# Mutating a minibinder against an ACT domain-containing protein

Our target was an ACT domain-containing protein from Verrucomicrobiota: MAVASTTEKLNSPQVRQFSVFLQNKVGALLEIVRLLDENNIIVLALSIAESYESAISRIIVSDPDRTQELFLENGIPHSSCDLMVVELADGPGDLSKLLAALLMAEVNVHFSYPLLVRPRGRAVLALHVDDIECATSVLLGESFKLLTQGDLSR

We started from this 67-residue minibinder: QSRRRREVEDLKEYMRDFLKSVFPNFSEEAFEEFFEEEEDEIEEIIEEEPDRVEYKVLIKYLEFLAR

The two are predicted to dock like this:
């Protein structure tokens, strides 16, 4: 069910992110979200890394395996990576605590962005880090809740 | 009715903050126009598809920008 990371067979709290290359920002993005909606796939997060005439859209979806099939069938250039998804119970206070914990553990955060959805009414943050195992241990030790792909797909 | 109005206003505030964080060229004026124009349909989405509301509003926003 869950796909093991490069080093593990067991389910870990990793979530698949797709990176989609956009030539026409709004129009291309609209086509992608419509394609997914037509196939009953929800976009759970969207973050855009922009240059002047192009953008990379980072998305998290409710059905990553089916999304990859659709992207291949429709010739949509993309890549994927695994990241962490962390629930923030107290908003800004939790964010500060999270960043401090990762800093103390010398875990580098490459990027982060909030999810569009709030699965239990709480803000949820996507994190791409250099050491997922260390980050997982540190954040669980600070009593953060880490969501799995399965948690987001329900 | 005041519960429904609170739900719509809570969603509007959330979507404003989210869309502003995602789109560097976010226009408050365009967002206000979008939300006002689509408010009735957004209320229907809240009632009929509460588990998909943010995503459906995102789609409508992109459609608005693409016009």

The site combined a target helix carrying V26, L29, L30, V33, R34 and D37, strands carrying L46 and I48, and loops around I42 and L116. The binder met it mainly with helices 1 and 3. All structures and outcomes here were model predictions, and none came from experiment. We compared each mutant with the baseline, the best design up to that point.

## Y61M

We began in binder helix 3, where Y61 had no steady contact with the target. The Y61M mutant was predicted to associate far less readily than the baseline. Methionine made no steady contact either, while binder L58 lost target L46 and binder Y55 gained a hydrogen bond to the I41 backbone. These shifts hardly explained so large a drop; perhaps the tyrosine supported the binder's own fold.

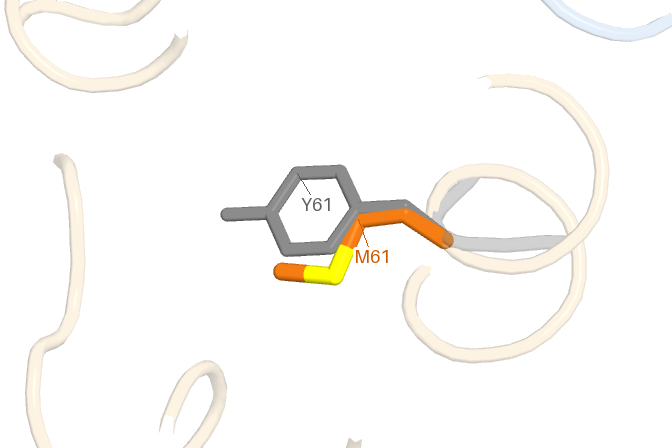
Y61M, with the old side chain gray and the new one orange; target residues, blue in these close-ups, were too distant to draw. These views use one predicted model apiece and draw its polar contacts as dashes; only those that persist from model to model count as bonds in the text.

## F23S

F23, in the loop after binder helix 1, rested on target L29 and I48. When we assessed F23S, its predicted binding was weaker than the baseline's. Serine held no steady contact, and neighboring V22 also lost I48, although binder F18 and S21 reached target P114. A small polar side chain probably left this hydrophobic patch uncovered.

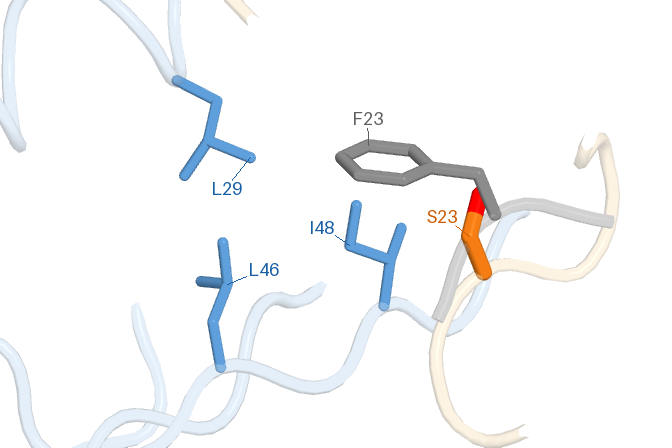
F23S with target L29, L46 and I48.

## Y55H

Y55, in binder helix 3, lay against target V33, D37, I42 and V43, and hydrogen-bonded to the backbone of V33 and D37. In this binder, Y55H boosted predicted binding and became the baseline. Histidine gave up V33 but kept the other packing, and formed hydrogen bonds with D37 and the V43 backbone. Its compact ring, able to donate and accept hydrogen bonds, may have fitted these polar groups better.

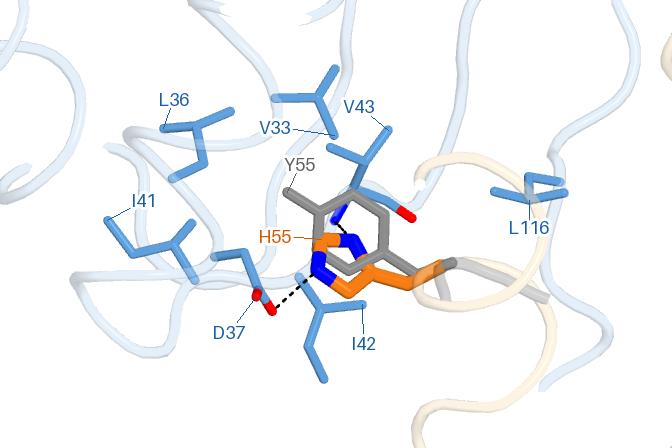
Y55H among target V33, D37, I42 and V43.

## E54G

Next door in helix 3, binder E54 leaned on target L116. For E54G, computed binding was weaker than for the baseline. Glycine only grazed L116. It also removed a negative charge near target R118 and tends to destabilize helices, so several causes were plausible.

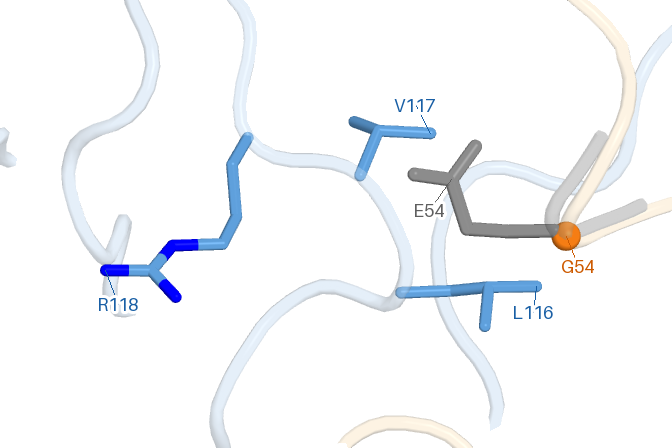
E54G beside target L116, V117 and R118.

## L58P+I59L

Both mutations fell in binder helix 3, where L58 touched target L46 and L116, and I59 touched V33 and D37. This mutant was predicted to associate far less readily than the baseline. The model could not place it confidently, so we had no contacts to read. Proline lacks the backbone hydrogen a helix needs and was the natural suspect, but it was not tested alone.

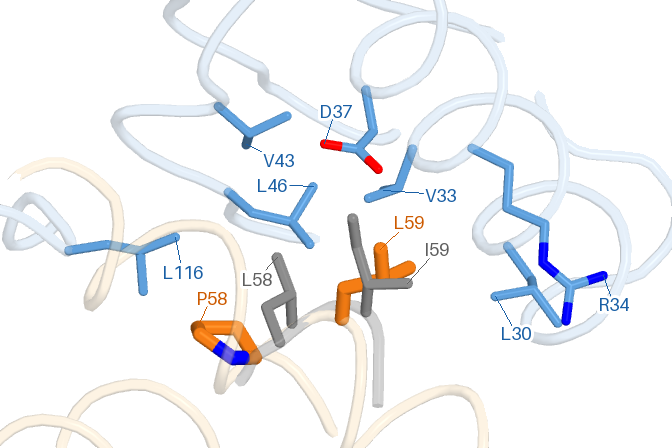
L58P+I59L with target V33, D37, L46 and L116.

## E63Q+L65V

Farther along helix 3, binder E63 contacted target L30 and formed a salt bridge with R34, while L65 touched V26. On assessment, E63Q+L65V was predicted to bind about as strongly as the baseline, which we kept. Glutamine retained L30 but lost R34, and the shorter valine scarcely reached V26. The lost contacts apparently contributed little, though the mutations could have offset each other.

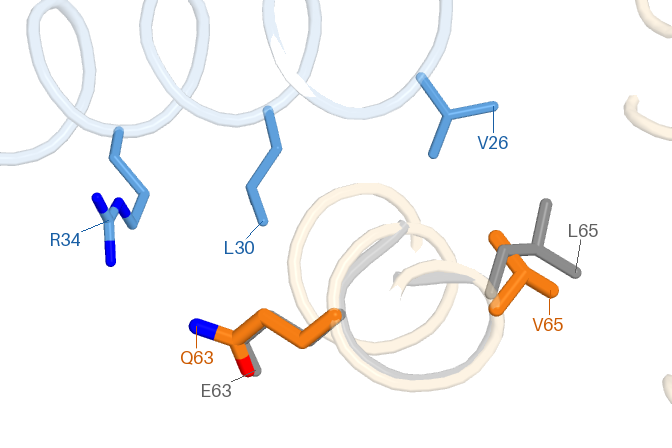
E63Q+L65V near target V26, L30 and R34.

## E54Y

Here tyrosine replaced binder E54, which had rested on target L116. E54Y reduced predicted binding. The ring reached both L116 and V117, but binder L58 lost its hold on L116. Extra bulk apparently did not make up for losing the glutamate.

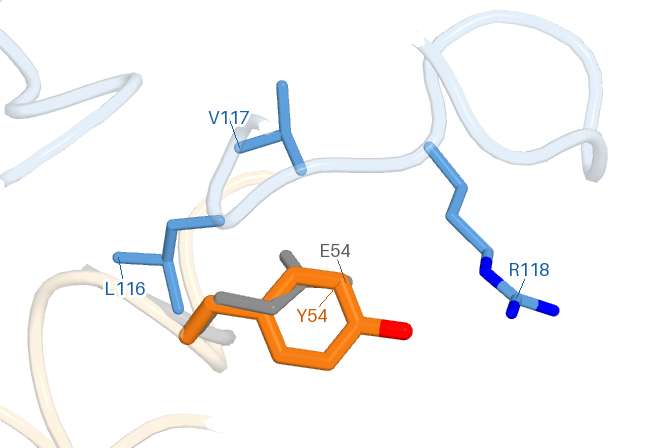
E54Y against target L116, V117 and R118.

## E54F

We then had phenylalanine in place of the same glutamate, still the baseline's partner for target L116. The modelled binding of E54F was far weaker than the baseline's. The ring touched L116, but binder Y14 lost its hydrogen bonds to the L115 and L116 backbone and its contact with R118. Binder F23 gained K25 and V26, and R52 gained a salt bridge with D37. The binder seemed to have shifted at the expense of its grip on the L116 loop.

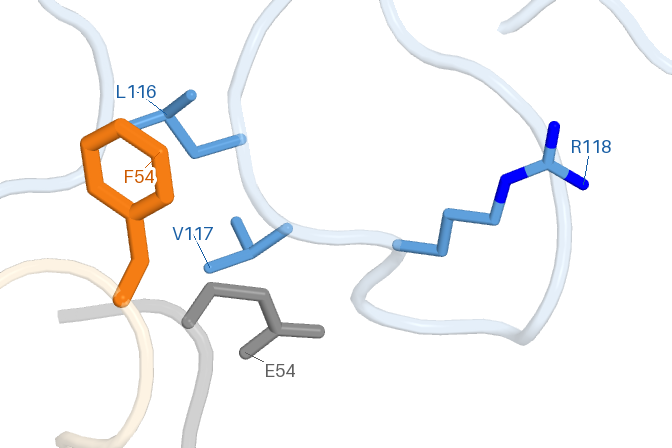
E54F alongside target L116, V117 and R118.

## S21A+A66N

S21, in binder helix 1, had no steady target contact, and A66, at the end of helix 3, only brushed V26 and L30. This mutant was expected to associate about as readily as the baseline, so neither mutation was retained. A21 remained out of contact, while N66 settled against L30. Both positions probably lay at the tolerant margin of the interface.

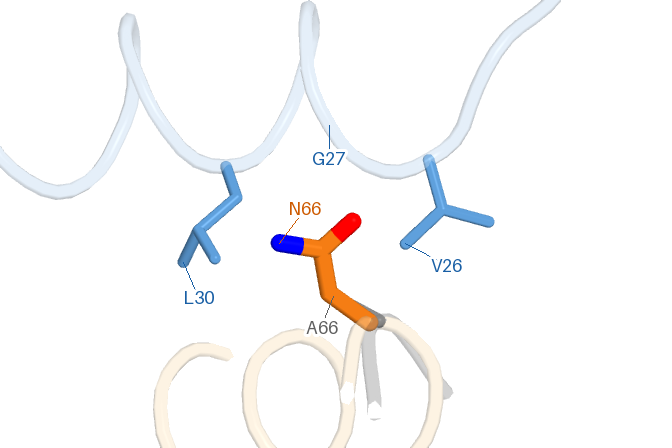
A66N, from S21A+A66N, near target V26, G27 and L30.

## E54S+A66L

This pair changed binder E54, against target L116, and A66, just within reach of V26 and L30. Its computed binding came out weaker than the baseline's. Serine still touched L116, and leucine met V26 and G27. Binder R52 gained bonds to D37, but H55 traded its D37 hydrogen bond for one to the V33 backbone, L58 lost L116, and F18 lost L115. The outcome resembled the other replacements of E54, though we could not separate the two mutations.

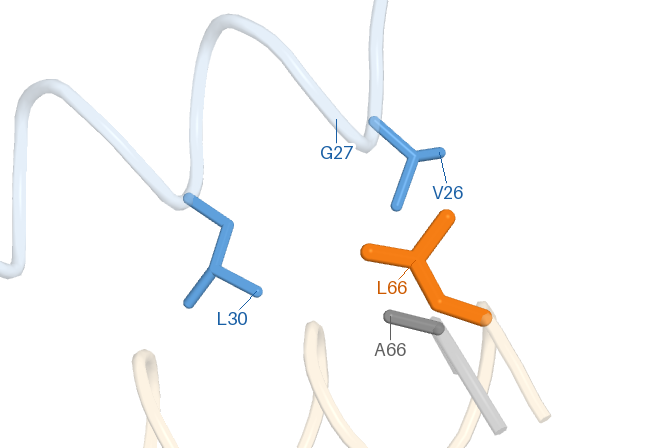
A66L, from E54S+A66L, near target V26, G27 and L30.

## L62F

L62, in binder helix 3, sat against target L29 and L30. In this binder, L62F lowered predicted binding. Phenylalanine kept those partners and added V33 and L46, and binder R52 formed a salt bridge with D37, but L58 lost L116. The larger ring may have nudged the helix out of position. Notice that touching more of the target did not guarantee a better prediction.

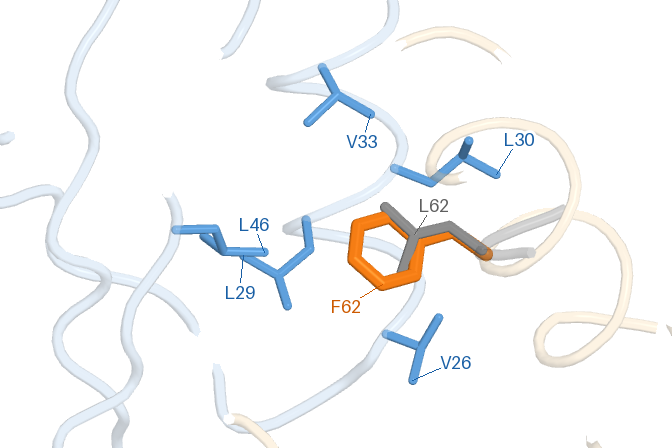
L62F among target L29, L30, V33 and L46.

## F18I

Over in binder helix 1, F18 touched target L46, L115 and L116. The predicted binding of F18I was stronger than the baseline's, so we carried it forward with Y55H. Isoleucine nestled against P114 and L116, binder D10 formed a salt bridge with R118, and L58 gained V33. Meanwhile M15 and L58 lost L116, and Y14 lost its hydrogen bond to that residue's backbone. The smaller, branched side chain perhaps let helix 1 sit more comfortably against the loop.

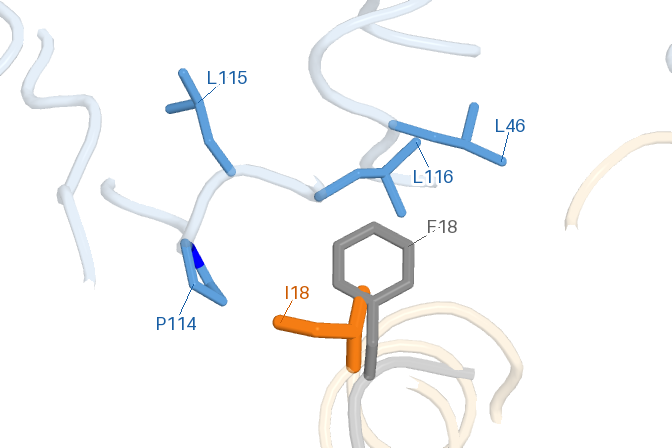
F18I with target L46, P114, L115 and L116.

## Y14L+E63K

Y14, in binder helix 1, hydrogen-bonded to the target's L115 backbone and lay against L116 and R118; E63 touched L30 and paired with R34. This mutant was predicted to associate far less readily than the baseline. Leucine, with no polar side-chain group, lost the hydrogen bond and scarcely met the loop, and the D10–R118 salt bridge disappeared. Lysine kept L30 but put a positive charge beside R34. Lost anchoring and charge repulsion could both have contributed.

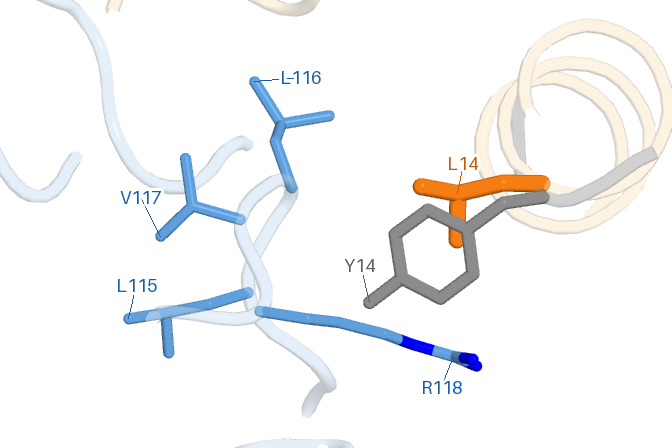
Y14L, from Y14L+E63K, beside target L115, L116 and R118.

## I18L+E54Q

In the baseline, binder I18 touched target P114 and L116, while E54 touched L116 and V117. When we assessed I18L+E54Q, predicted binding was weaker. Both new residues kept the same partners, and Y14 regained its hydrogen bond to the L116 backbone, but the D10–R118 salt bridge was lost. Either the altered branching at 18 or the missing charge at 54 might have been responsible.

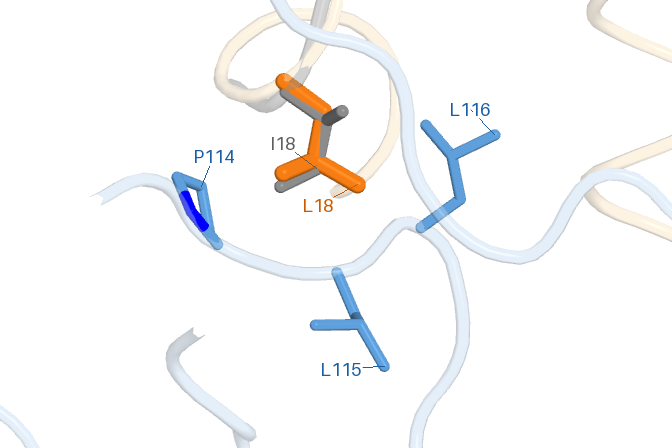
I18L, from I18L+E54Q, near target P114, L115 and L116.

## Y14H+I59L

These mutations replaced binder Y14, which bonded to the target's L115 backbone and touched L116 and R118, and I59, which touched V33 and D37. Together, Y14H+I59L boosted predicted binding and gave us a new baseline. Histidine hydrogen-bonded to the L116 backbone and stayed against R118. Leucine kept V33 and D37 and added R34, while binder L58 lost V33 and E63 stopped packing against R34. A shorter polar ring may have suited the loop, and leucine generally favors helices, but neither mutation was isolated.

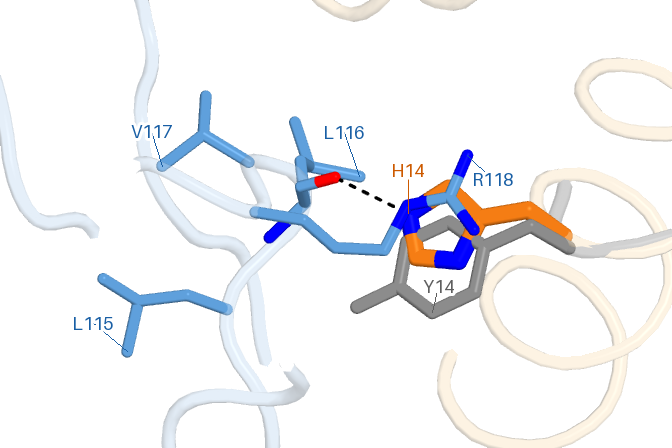
Y14H, from Y14H+I59L, beside target L115, L116 and R118.

## K56R

K56, in binder helix 3, formed a salt bridge with target D37. The computed binding of K56R was about on par with the baseline's, so lysine stayed. Arginine made the same salt bridge, suggesting that either positive side chain served.

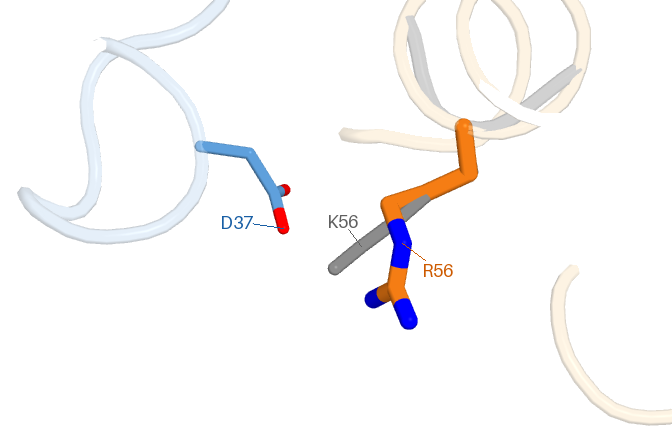
K56R with target D37.

## What this target wanted

The best design carried Y14H+F18I+Y55H+I59L. It had a confidently modelled interface and was predicted to bind far better than the start.

Its sequence was: QSRRRREVEDLKEHMRDILKSVFPNFSEEAFEEFFEEEEDEIEEIIEEEPDRVEHKVLLKYLEFLAR

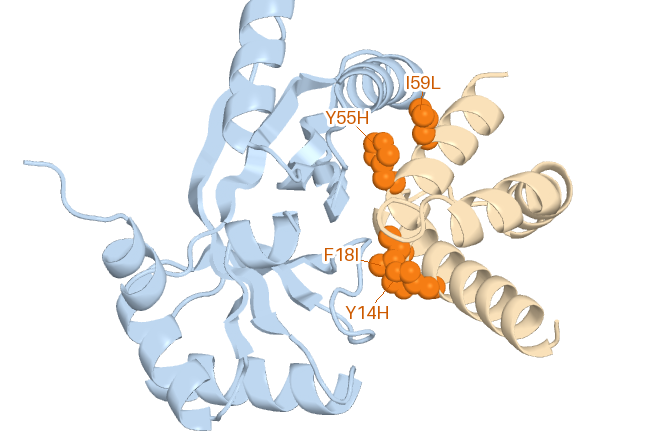
The final complex, with the target pale blue, the binder pale orange and side chains differing from the start shown as orange spheres.

So what did the predictions favor? Along the target's hydrophobic surface, they favored keeping binder V22 and F23 over L46, I48 and L29, and leucines at 58, 59 and 62 along helix 3. Near target D37, they favored histidine at 55, bonding to D37 and the V43 backbone, with lysine or arginine at 56.

At the target's L116 loop, they favored isoleucine over phenylalanine at binder position 18, and a hydrogen-bonding ring at 14, where histidine succeeded together with L59. Binder D10 paired with R118. Every mutant lacking E54 fared worse, which suggested keeping that glutamate even though it showed no salt bridge.

The predictions argued against a small polar residue at 23, an aromatic ring at 62, and methionine in place of Y61, despite that tyrosine's lack of steady target contact. From paired mutations, and so less certainly, they also discouraged proline within helix 3, leucine at 14, and a positive charge facing target R34.